Changing an antibody Fv against a DUF2442 domain-containing protein

The surface this Fv covers on its target, a DUF2442 domain-containing protein, centres on a helix carrying methionine, aromatic and charged side chains. A nonpolar patch lies to one side and the target's C-terminal stretch to the other. Every structure and binding outcome here is computed, not measured.

The target sequence is: MRKILSCEFNMDTACVELRLDDGTLLSIDCTAVENEVANSMYQRSELDWLIYNDPLAYAELVLNGEPQKYLKEVTNYKHLNN

The starting Fv is: VH: QVQLVQSGAEVKKPGASVKVSCKASGYTDNFYYINWVRQAPGQGLEWMGEIKMIRGGTYYDEKFQGRVTMTRDTSISTAYMELSRLRSDDTAVYYCARGDFGPYYEFIYWGQGTTVTVSS VL: DIQMTQSPSFLSASVGDRVTITCRASQSVGLFVAWYQQKPEKAPKRLIYKASSLESGVPSRFSGSGSGTEFTLTISSLQPEDFATYYCQQMGSSTVTFGQGTKLEIK

Backbone model:
């Protein structure tokens, strides 16, 4: 089982870059993901929040999760009541 | 205290281009968006598009697609809006407005506006 | 683009009056509506965000309500400094749209 050794946003490439314990480098194209999964300005903003504040959570969401479902849930108006 | 300072007024002929700048101060990072909004004389507000300062990504309103280019220089915290093939109905005040990341992404801070006049 | 239709386009009222401005979206925008005040030759100023949240430093006589397609801005007791043009704005889609504006004149 490969472990993530580092996960950082690279401003020059606009990618979240992962380094695994086996030496593998993975690169997530943040613009491509945004174009595929975000349907509103709030959803684009939520992705950028993750990219800059928790790039590991962003990477896990994109690689192993359901980003469209996540964005719909966190920007649903019922969840904005507080 | 965040401030957005825009470049000065421009007078242009039809067919020319204009490039308006918007410099942000009061912050040391680029974790925000710049939106461009224009207002023709006596008219309402019209959104043109946004640029992400740190990623450089842009979204344009369909009306301006193909004529507008938004860029930035993160080293001086400055965004630019260039509008090409100007027409007389592009005469307006052009504003930049800053939006922060997260669920409260809205136009919080506005520049002073840049008057662009397009006339023969 | 989602269209935002404000009413009325023009409003004349007296100091102390309760004023209501409405904004209707052509399709649902959830809570993603803001309200702006603009005085002549000035940049717009945000009053309300997320339909009903009051911006810091904005007097409590301003309030917002609504969700989905219908939104209102209310001024509970109009003051002389409130003459201005008011705009609603939606951010519930991939683009931003403003209403056409409501010009408020104080008698």
């Amino acid at each position: 089982m490969r472990k993530i050794l580092s996960c950082e946003f690279n401003m020059d490439t606009a990618c979240v870059e992962l380094r695994l314990d086996d030496g593998t480098l993975l690169s997530i194209d943040c613009t491509a993901v945004e174009n595929e999964v975000a349907n509103s300005m709030y959803q684009r903003s939520e992705l950028d929040w993750l990219i800059y504040n928790d790039p590991l959570a962003y990477a896990e969401l994109v690689l192993n999760g359901e980003p469209q479902k996540y964005l719909k849930e966190v920007t649903n108006y019922k969840h904005l009541n507080n | 205290q965040v401030q957005l300072v825009q470049s000065g007024a421009e007078v242009k002929k039809p067919g020319a281009s204009v490039k308006v700048s918007c410099k942000a101060s009061g912050y040391t990072d680029n974790f925000y968006y710049i939106n461009w909004v224009r207002q023709a004389p006596g008219q309402g507000l019209e959104w043109m598009g946004e640029i992400k300062m740190i990623r450089g990504g842009t979204y344009y309103d369909e009306k301006f697609q193909g004529r507008v280019t938004m860029t930035r220089d993160t080293s001086i915290s400055t965004a630019y809006m260039e509008l090409s093939r100007l027409r007389s109905d592009d005469t307006a005040v052009y504003y930049c407005a800053r939006g922060d990341f997260g669920p409260y992404y809205e136009f919080i801070y506005w520049g002073q506006g840049t008057t662009v006049t397009v006339s023969s | 683009d989602i269209q935002m239709t404000q009413s009325p386009s023009f409003l004349s009222a007296s100091v102390g009056d309760r004023v209501t401005i409405t904004c209707r979206a052509s399709q649902s925008v959830g809570l993603f509506v803001a309200w702006y005040q603009q005085k002549p030759e000035k940049a717009p100023k945000r009053l309300i965000y997320k339909a009903s949240s009051l911006e810091s430093g904005v007097p409590s006589r301003f309030s917002g309500s609504g969700s989905g397609t219908e939104f209102t801005l209310t001024i509970s007791s109009l003051q002389p400094e409130d003459f201005a043009t008011y705009y609603c704005q939606q951010m519930g889609s991939s683009t931003v749209t403003f209403g056409q504006g409501t010009k408020l004149e104080i008698k």

Numbering runs sequentially along each chain, without an antibody scheme. Each design is made from the best so far, which I call the template.

The first design is heavy-chain Ile54→Asn/Arg55→Lys, and the predicted verdict is a loss. In the template's CDR-H2, Ile54 rests on target Met11 and Tyr52, while Arg55 touches target Phe9, hydrogen-bonds to Thr31 and forms salt bridges with Glu34 and Asp48. The variant cannot be placed reliably, so its contacts and the responsible change are unknown.

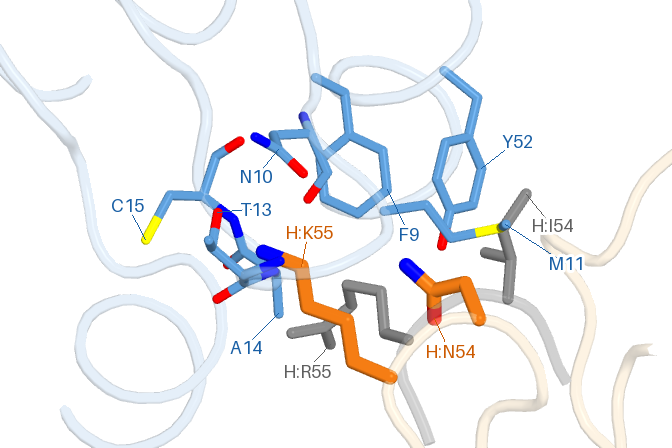
Heavy-chain Ile54→Asn/Arg55→Lys overlaid on the template's pose near target Phe9, Met11 and Tyr52, with old side chains gray, new ones orange and target residues blue. Here and below, any dashes link polar atoms that lie close in one sampled model; some don't hold up in repeat predictions, and the text doesn't count them.

Predicted binding by the light-chain Ser94→Gly variant resembles the template's. This CDR-L3 position hydrogen-bonds to target Arg44 through its backbone, which glycine can do too. The template stays.

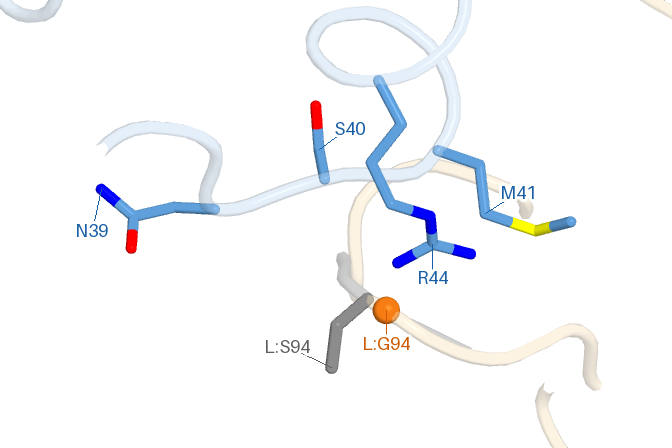
Light-chain Ser94→Gly beside target Asn39 and Arg44.

Introducing heavy-chain Phe101→Pro is expected to raise binding. The CDR-H3 phenylalanine lies against target Asp48, Trp49 and Tyr52, whereas proline keeps only Asp48, and heavy-chain Ile54 shifts from target Tyr52 to Phe9. The contacts hardly explain the gain, though proline may favor a useful loop shape. This becomes the template.

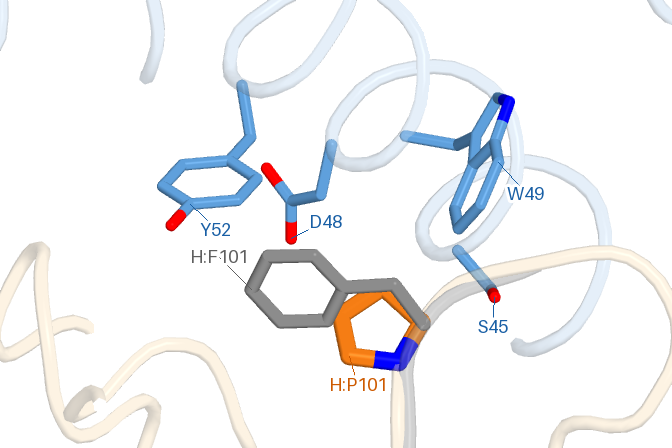
Heavy-chain Phe101→Pro beside target Asp48, Trp49 and Tyr52.

Next is heavy-chain Tyr105→Leu/light-chain Thr95→Pro: a predicted regression. In CDR-H3, Tyr105 contacts target Met41, Tyr42 and Ser45, while leucine finds no steady partner. Light-chain Thr95 only grazes target Met41, but in the variant its neighbor Ser93 loses a backbone hydrogen bond to that residue. Neither change is kept.

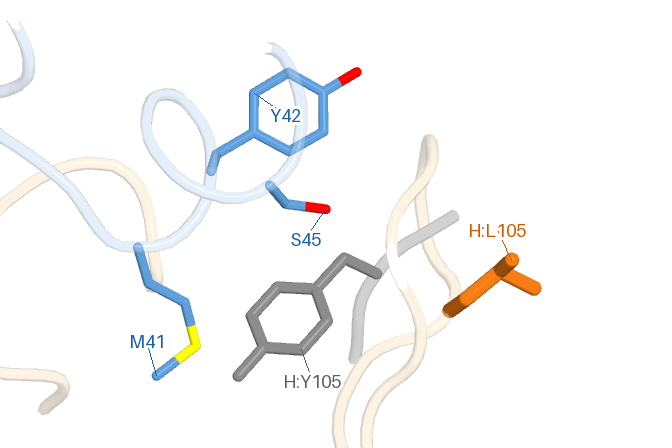
Heavy-chain Tyr105→Leu beside target Met41, Tyr42 and Ser45.

After heavy-chain Glu106→Lys/light-chain Thr95→Pro, the modelled Fv holds the target more loosely than the template does. The CDR-H3 charge reversal removes a hydrogen bond to target Tyr42, and light-chain Ser93 and Ser94 lose their backbone bonds to target Met41 and Arg44. Proline may be distorting CDR-L3, although lysine could share the blame. Both are dropped.

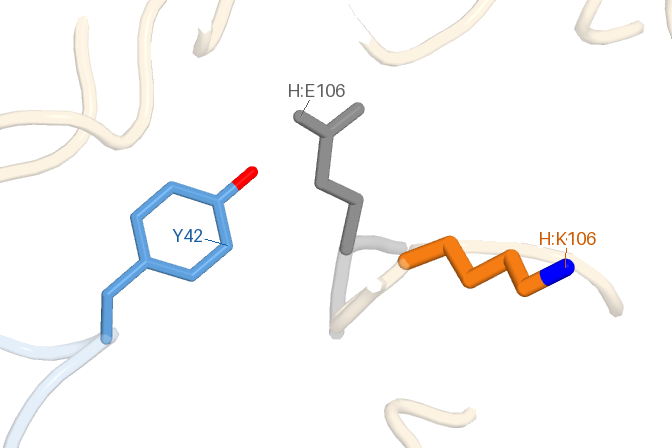
Heavy-chain Glu106→Lys beside target Tyr42.

For light-chain Phe32→Tyr/Ser94→Asp, the computed verdict is neutral. In CDR-L1, tyrosine keeps target Tyr42 and Thr75, trading contact with Leu80 for a hydrogen bond to the Thr75 backbone. The aspartate loses the bond to target Arg44. These effects may cancel or simply be small, and the template stays.

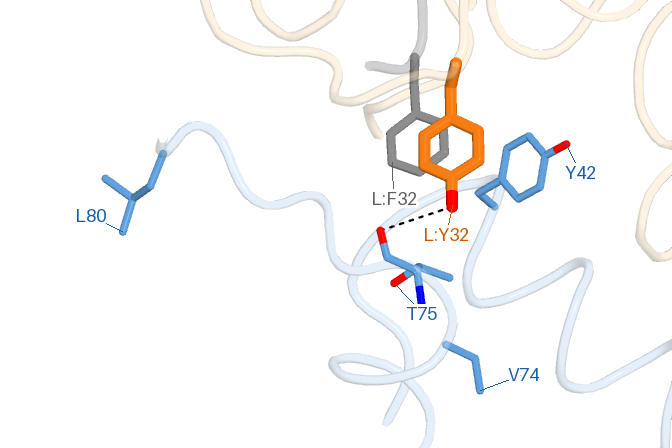
Light-chain Phe32→Tyr beside target Tyr42, Thr75 and Leu80.

Predicted binding with heavy-chain Tyr105→Leu alone matches the template's, so it is not adopted. The lost contacts with target Met41, Tyr42 and Ser45 appear dispensable. That points to light-chain Thr95→Pro as the likely problem when the two are paired.

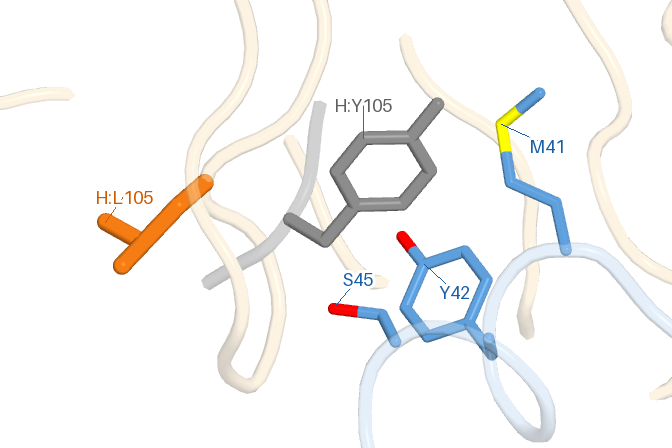
Heavy-chain Tyr105→Leu near target Met41, Tyr42 and Ser45.

Introducing heavy-chain Phe31→Leu/Tyr105→Leu is expected to leave binding intact. In CDR-H1, Phe31 leans on target Asp48 and Tyr52, and leucine retains Tyr52, so a smaller hydrophobic side chain seems adequate. Heavy-chain Leu105 again makes no lasting contact, while nearby Phe107 picks up target Met41. The template is unchanged.

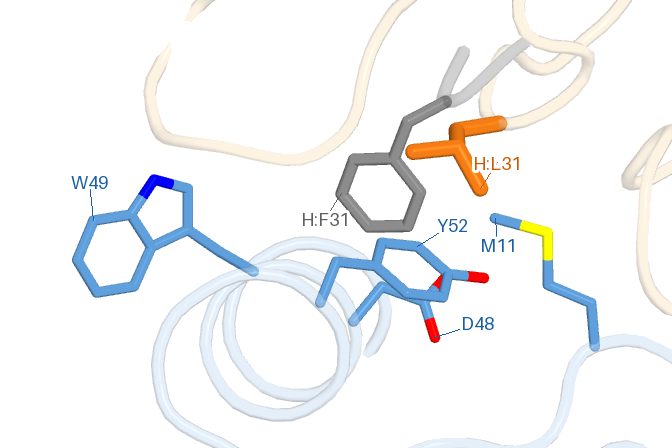
Heavy-chain Phe31→Leu beside target Asp48 and Tyr52.

Then comes light-chain Gly30→Ser: no predicted difference. This CDR-L1 glycine just brushes target Tyr77 and serine makes no stable contact, as suits a position on the rim. Glycine stays.

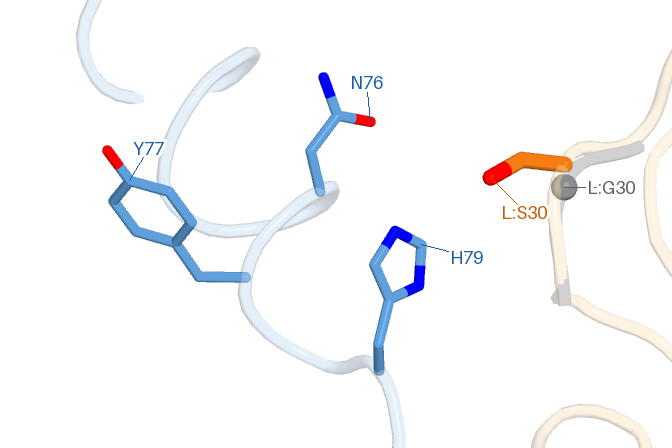
Light-chain Gly30→Ser near target Asn76, Tyr77 and His79.

After heavy-chain Pro101→Tyr/light-chain Ser93→Tyr, the Fv is predicted to hold on far more loosely. Heavy-chain Tyr101 gives up proline's contact with target Asp48 and only skims Ser45 and Trp49. Light-chain Tyr93 keeps the backbone bond to target Met41. Losing proline's loop constraint is a plausible cause, but neither change is isolated, and both are discarded.

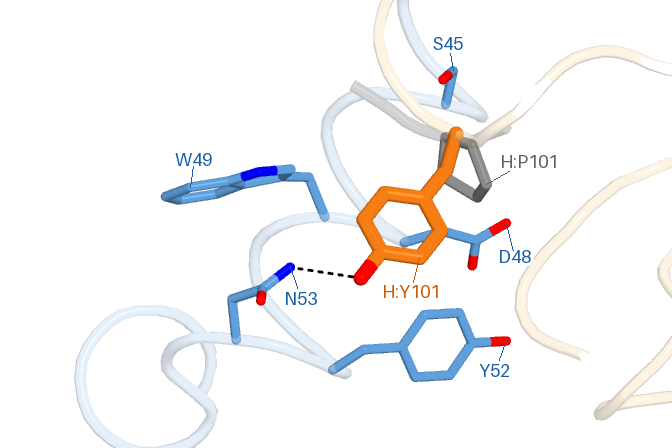
Heavy-chain Pro101→Tyr beside target Ser45, Asp48 and Trp49.

For heavy-chain Arg55→Tyr/Tyr105→Arg, the predicted verdict is a gain. Tyr55 gives up arginine's salt bridges and its bond to target Thr31, but covers target Met11 as well as Phe9 and Ala14, and hydrogen-bonds to Asp48. A ring with a polar tip suits a nonpolar patch bordered by an acid. Arg105 merely grazes target Trp49, so the contacts suggest Tyr55, though the result belongs to the pair. Both enter the template.

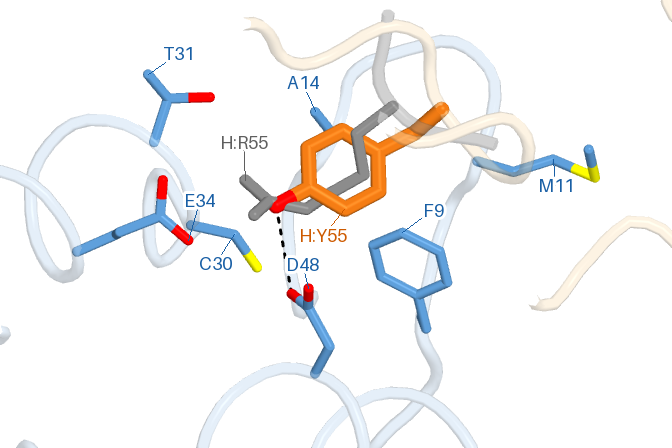
Heavy-chain Arg55→Tyr beside target Phe9, Met11, Ala14 and Asp48.

Computed binding by the heavy-chain Phe31→Asn/Pro101→Ile variant trails the template's. Phe31 now spans target Asp48, Trp49 and Tyr52, whereas asparagine reaches only Tyr52. Isoleucine touches target Asp48 and Trp49, but that apparently cannot offset losing the ring, the proline or both. The pair is dropped.

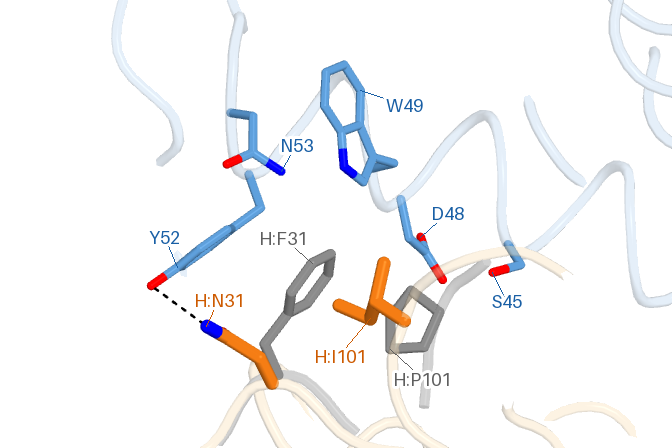
Heavy-chain Phe31→Asn/Pro101→Ile beside target Asp48, Trp49 and Tyr52.

Introducing heavy-chain Tyr55→Phe/Tyr104→Thr is expected to lower binding sharply. Lacking the hydroxyl, Phe55 cannot bond to target Asp48, and it keeps only Ala14 of the nonpolar patch. In CDR-H3, Thr104 loses the ring contact with target Tyr42. Weakening two separate sites may explain the size of the drop, and neither change is kept.

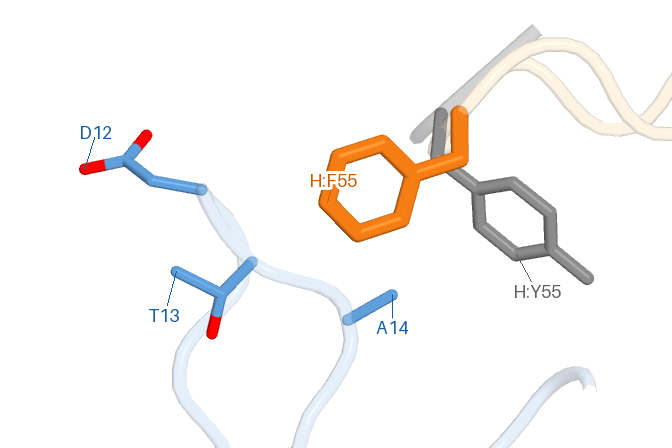
Heavy-chain Tyr55→Phe near target Asp12, Thr13 and Ala14, with the template overlaid on the new pose.

Next is light-chain Ser94→Tyr: a modelled step down from the template. Serine here hydrogen-bonds to the backbone of target Asn39 and, through its own backbone, to Arg44. Tyrosine keeps the latter and engages target Ala38 and Asn39, but loses the bonds to the Asn39 backbone. Heavy-chain packing against target Asp48, Trp49 and Tyr52 also thins, so the bulky ring may shift the whole Fv. Serine stays.

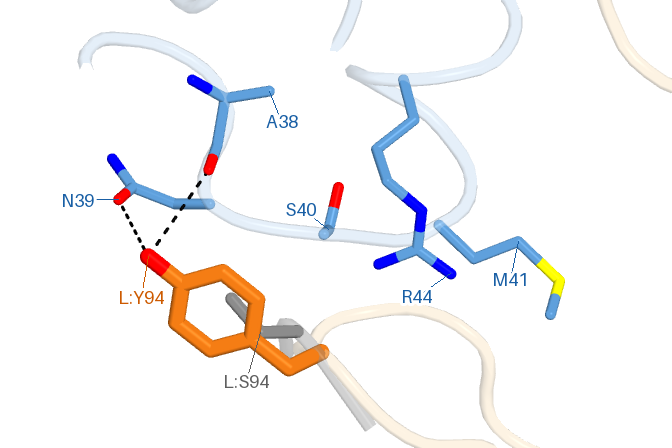
Light-chain Ser94→Tyr beside target Ala38, Asn39 and Arg44.

After heavy-chain Tyr55→Phe/Phe107→Asn, the predicted hold is looser than the template's. Phe55 again lacks the bond to target Asp48, this time keeping only Phe9, and Asn107 in CDR-H3 loses the nonpolar contact with target Met41. Both Phe55 designs suggest that the hydroxyl positions the ring, though each carries a second change. The template stands.

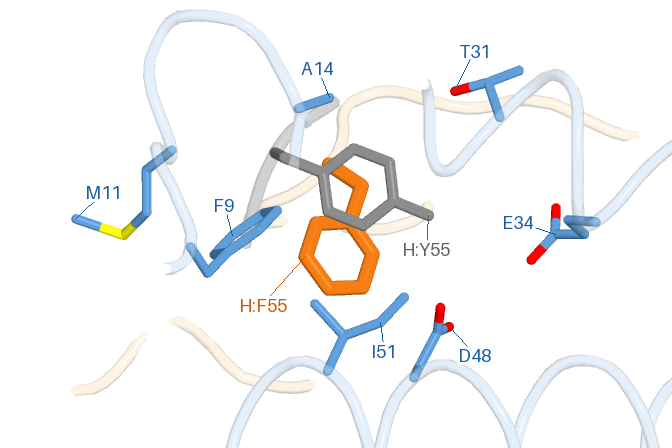
Heavy-chain Tyr55→Phe beside target Phe9, Met11, Ala14 and Asp48.

For heavy-chain Phe31→Asp, the computed verdict is a loss. Aspartate keeps target Tyr52 but lets go of Asp48 and Trp49. Reduced hydrophobic cover is the likely cost, which also fits the asparagine and leucine designs, and a negative charge near target Asp48 may add to it. Phenylalanine stays.

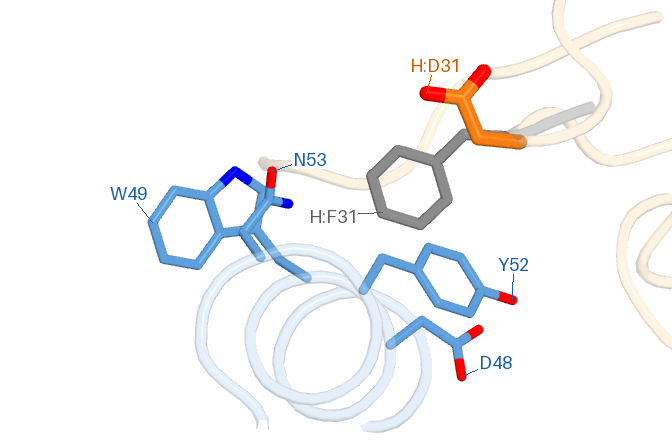
Heavy-chain Phe31→Asp beside target Asp48, Trp49 and Tyr52.

Predicted binding by the heavy-chain Tyr59→Gln/light-chain Phe32→Tyr variant falls far behind the template's. Gln59 in CDR-H2 still lies against target Arg44. Light-chain Tyr32 keeps target Tyr42 and swaps Tyr77 for Thr75 and Leu80. These contacts do not explain so large a loss. Since Tyr32 appears in an earlier neutral design, suspicion falls on the glutamine, but that comparison involves a different template. Both are dropped.

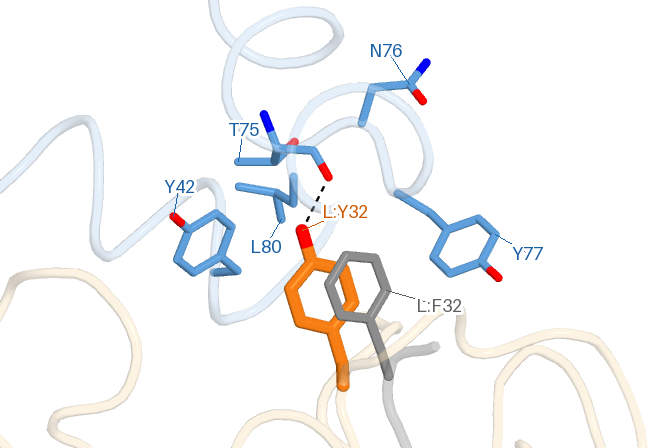
Light-chain Phe32→Tyr beside target Tyr42, Thr75, Tyr77 and Leu80.

Introducing heavy-chain Ile54→Leu/light-chain Gly92→Glu is expected to raise binding. Leucine meets target Phe9 and Tyr52 just as isoleucine does, and the CDR-L3 glutamate, like glycine, only brushes target Asn39 and Ser40. Light-chain Ser93 even loses its backbone bond to target Met41, so the contacts leave the gain unexplained. Both changes are carried forward.

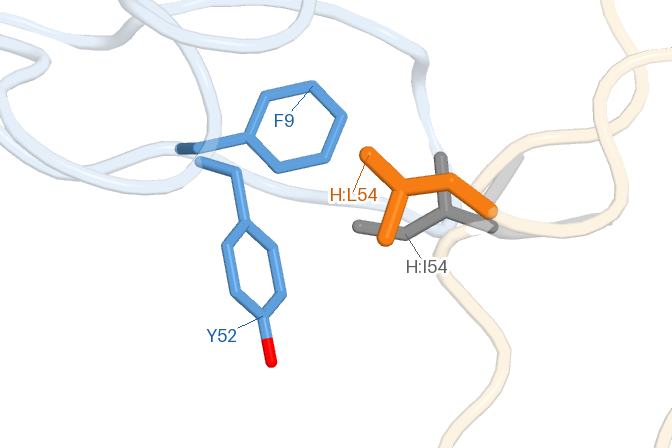
Heavy-chain Ile54→Leu beside target Phe9 and Tyr52.

That design is the best overall and is predicted to bind far better than the start. It carries heavy-chain Ile54→Leu/Arg55→Tyr/Phe101→Pro/Tyr105→Arg and light-chain Gly92→Glu, and its interface is modelled with confidence.

Its sequence is: VH: QVQLVQSGAEVKKPGASVKVSCKASGYTDNFYYINWVRQAPGQGLEWMGEIKMLYGGTYYDEKFQGRVTMTRDTSISTAYMELSRLRSDDTAVYYCARGDPGPYREFIYWGQGTTVTVSS VL: DIQMTQSPSFLSASVGDRVTITCRASQSVGLFVAWYQQKPEKAPKRLIYKASSLESGVPSRFSGSGSGTEFTLTISSLQPEDFATYYCQQMESSTVTFGQGTKLEIK

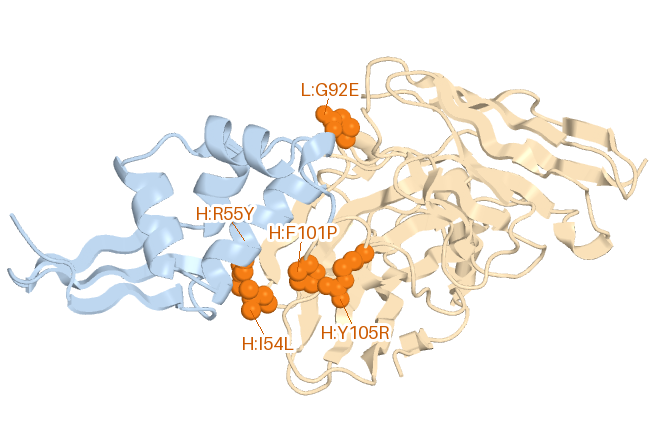
The whole final complex, with the target pale blue, the Fv pale orange and side chains that differ from the start as orange spheres.

On the heavy chain, the predictions favor hydrophobic cover around a polar core. That means phenylalanine at 31 over target Trp49 and Tyr52, leucine at 54 against target Phe9 and Tyr52, and tyrosine at 55 linking the nonpolar patch to target Asp48. They also favor proline at 101 and, on evidence from paired changes, keeping Tyr59, Tyr104, Glu106 and Phe107, while 105 is tolerant. In the polar core, heavy-chain Tyr33, Glu50 and Lys52 engage target Asp48, Arg44 and Glu34, though no design tests them.

On the light chain, the favored arrangement has an aromatic at 32 against target Tyr42, nonpolar Met91 and Val96 around target Met41, and a small residue at 94 with its backbone available for hydrogen bonds. The predictions argue against short polar side chains at heavy-chain 31, tyrosine at light-chain 94 and, less directly, proline at light-chain 95 or removing the hydroxyl of heavy-chain Tyr55. Extra contacts at one position are a poor guide to predicted binding here, so check what each change does across the whole interface.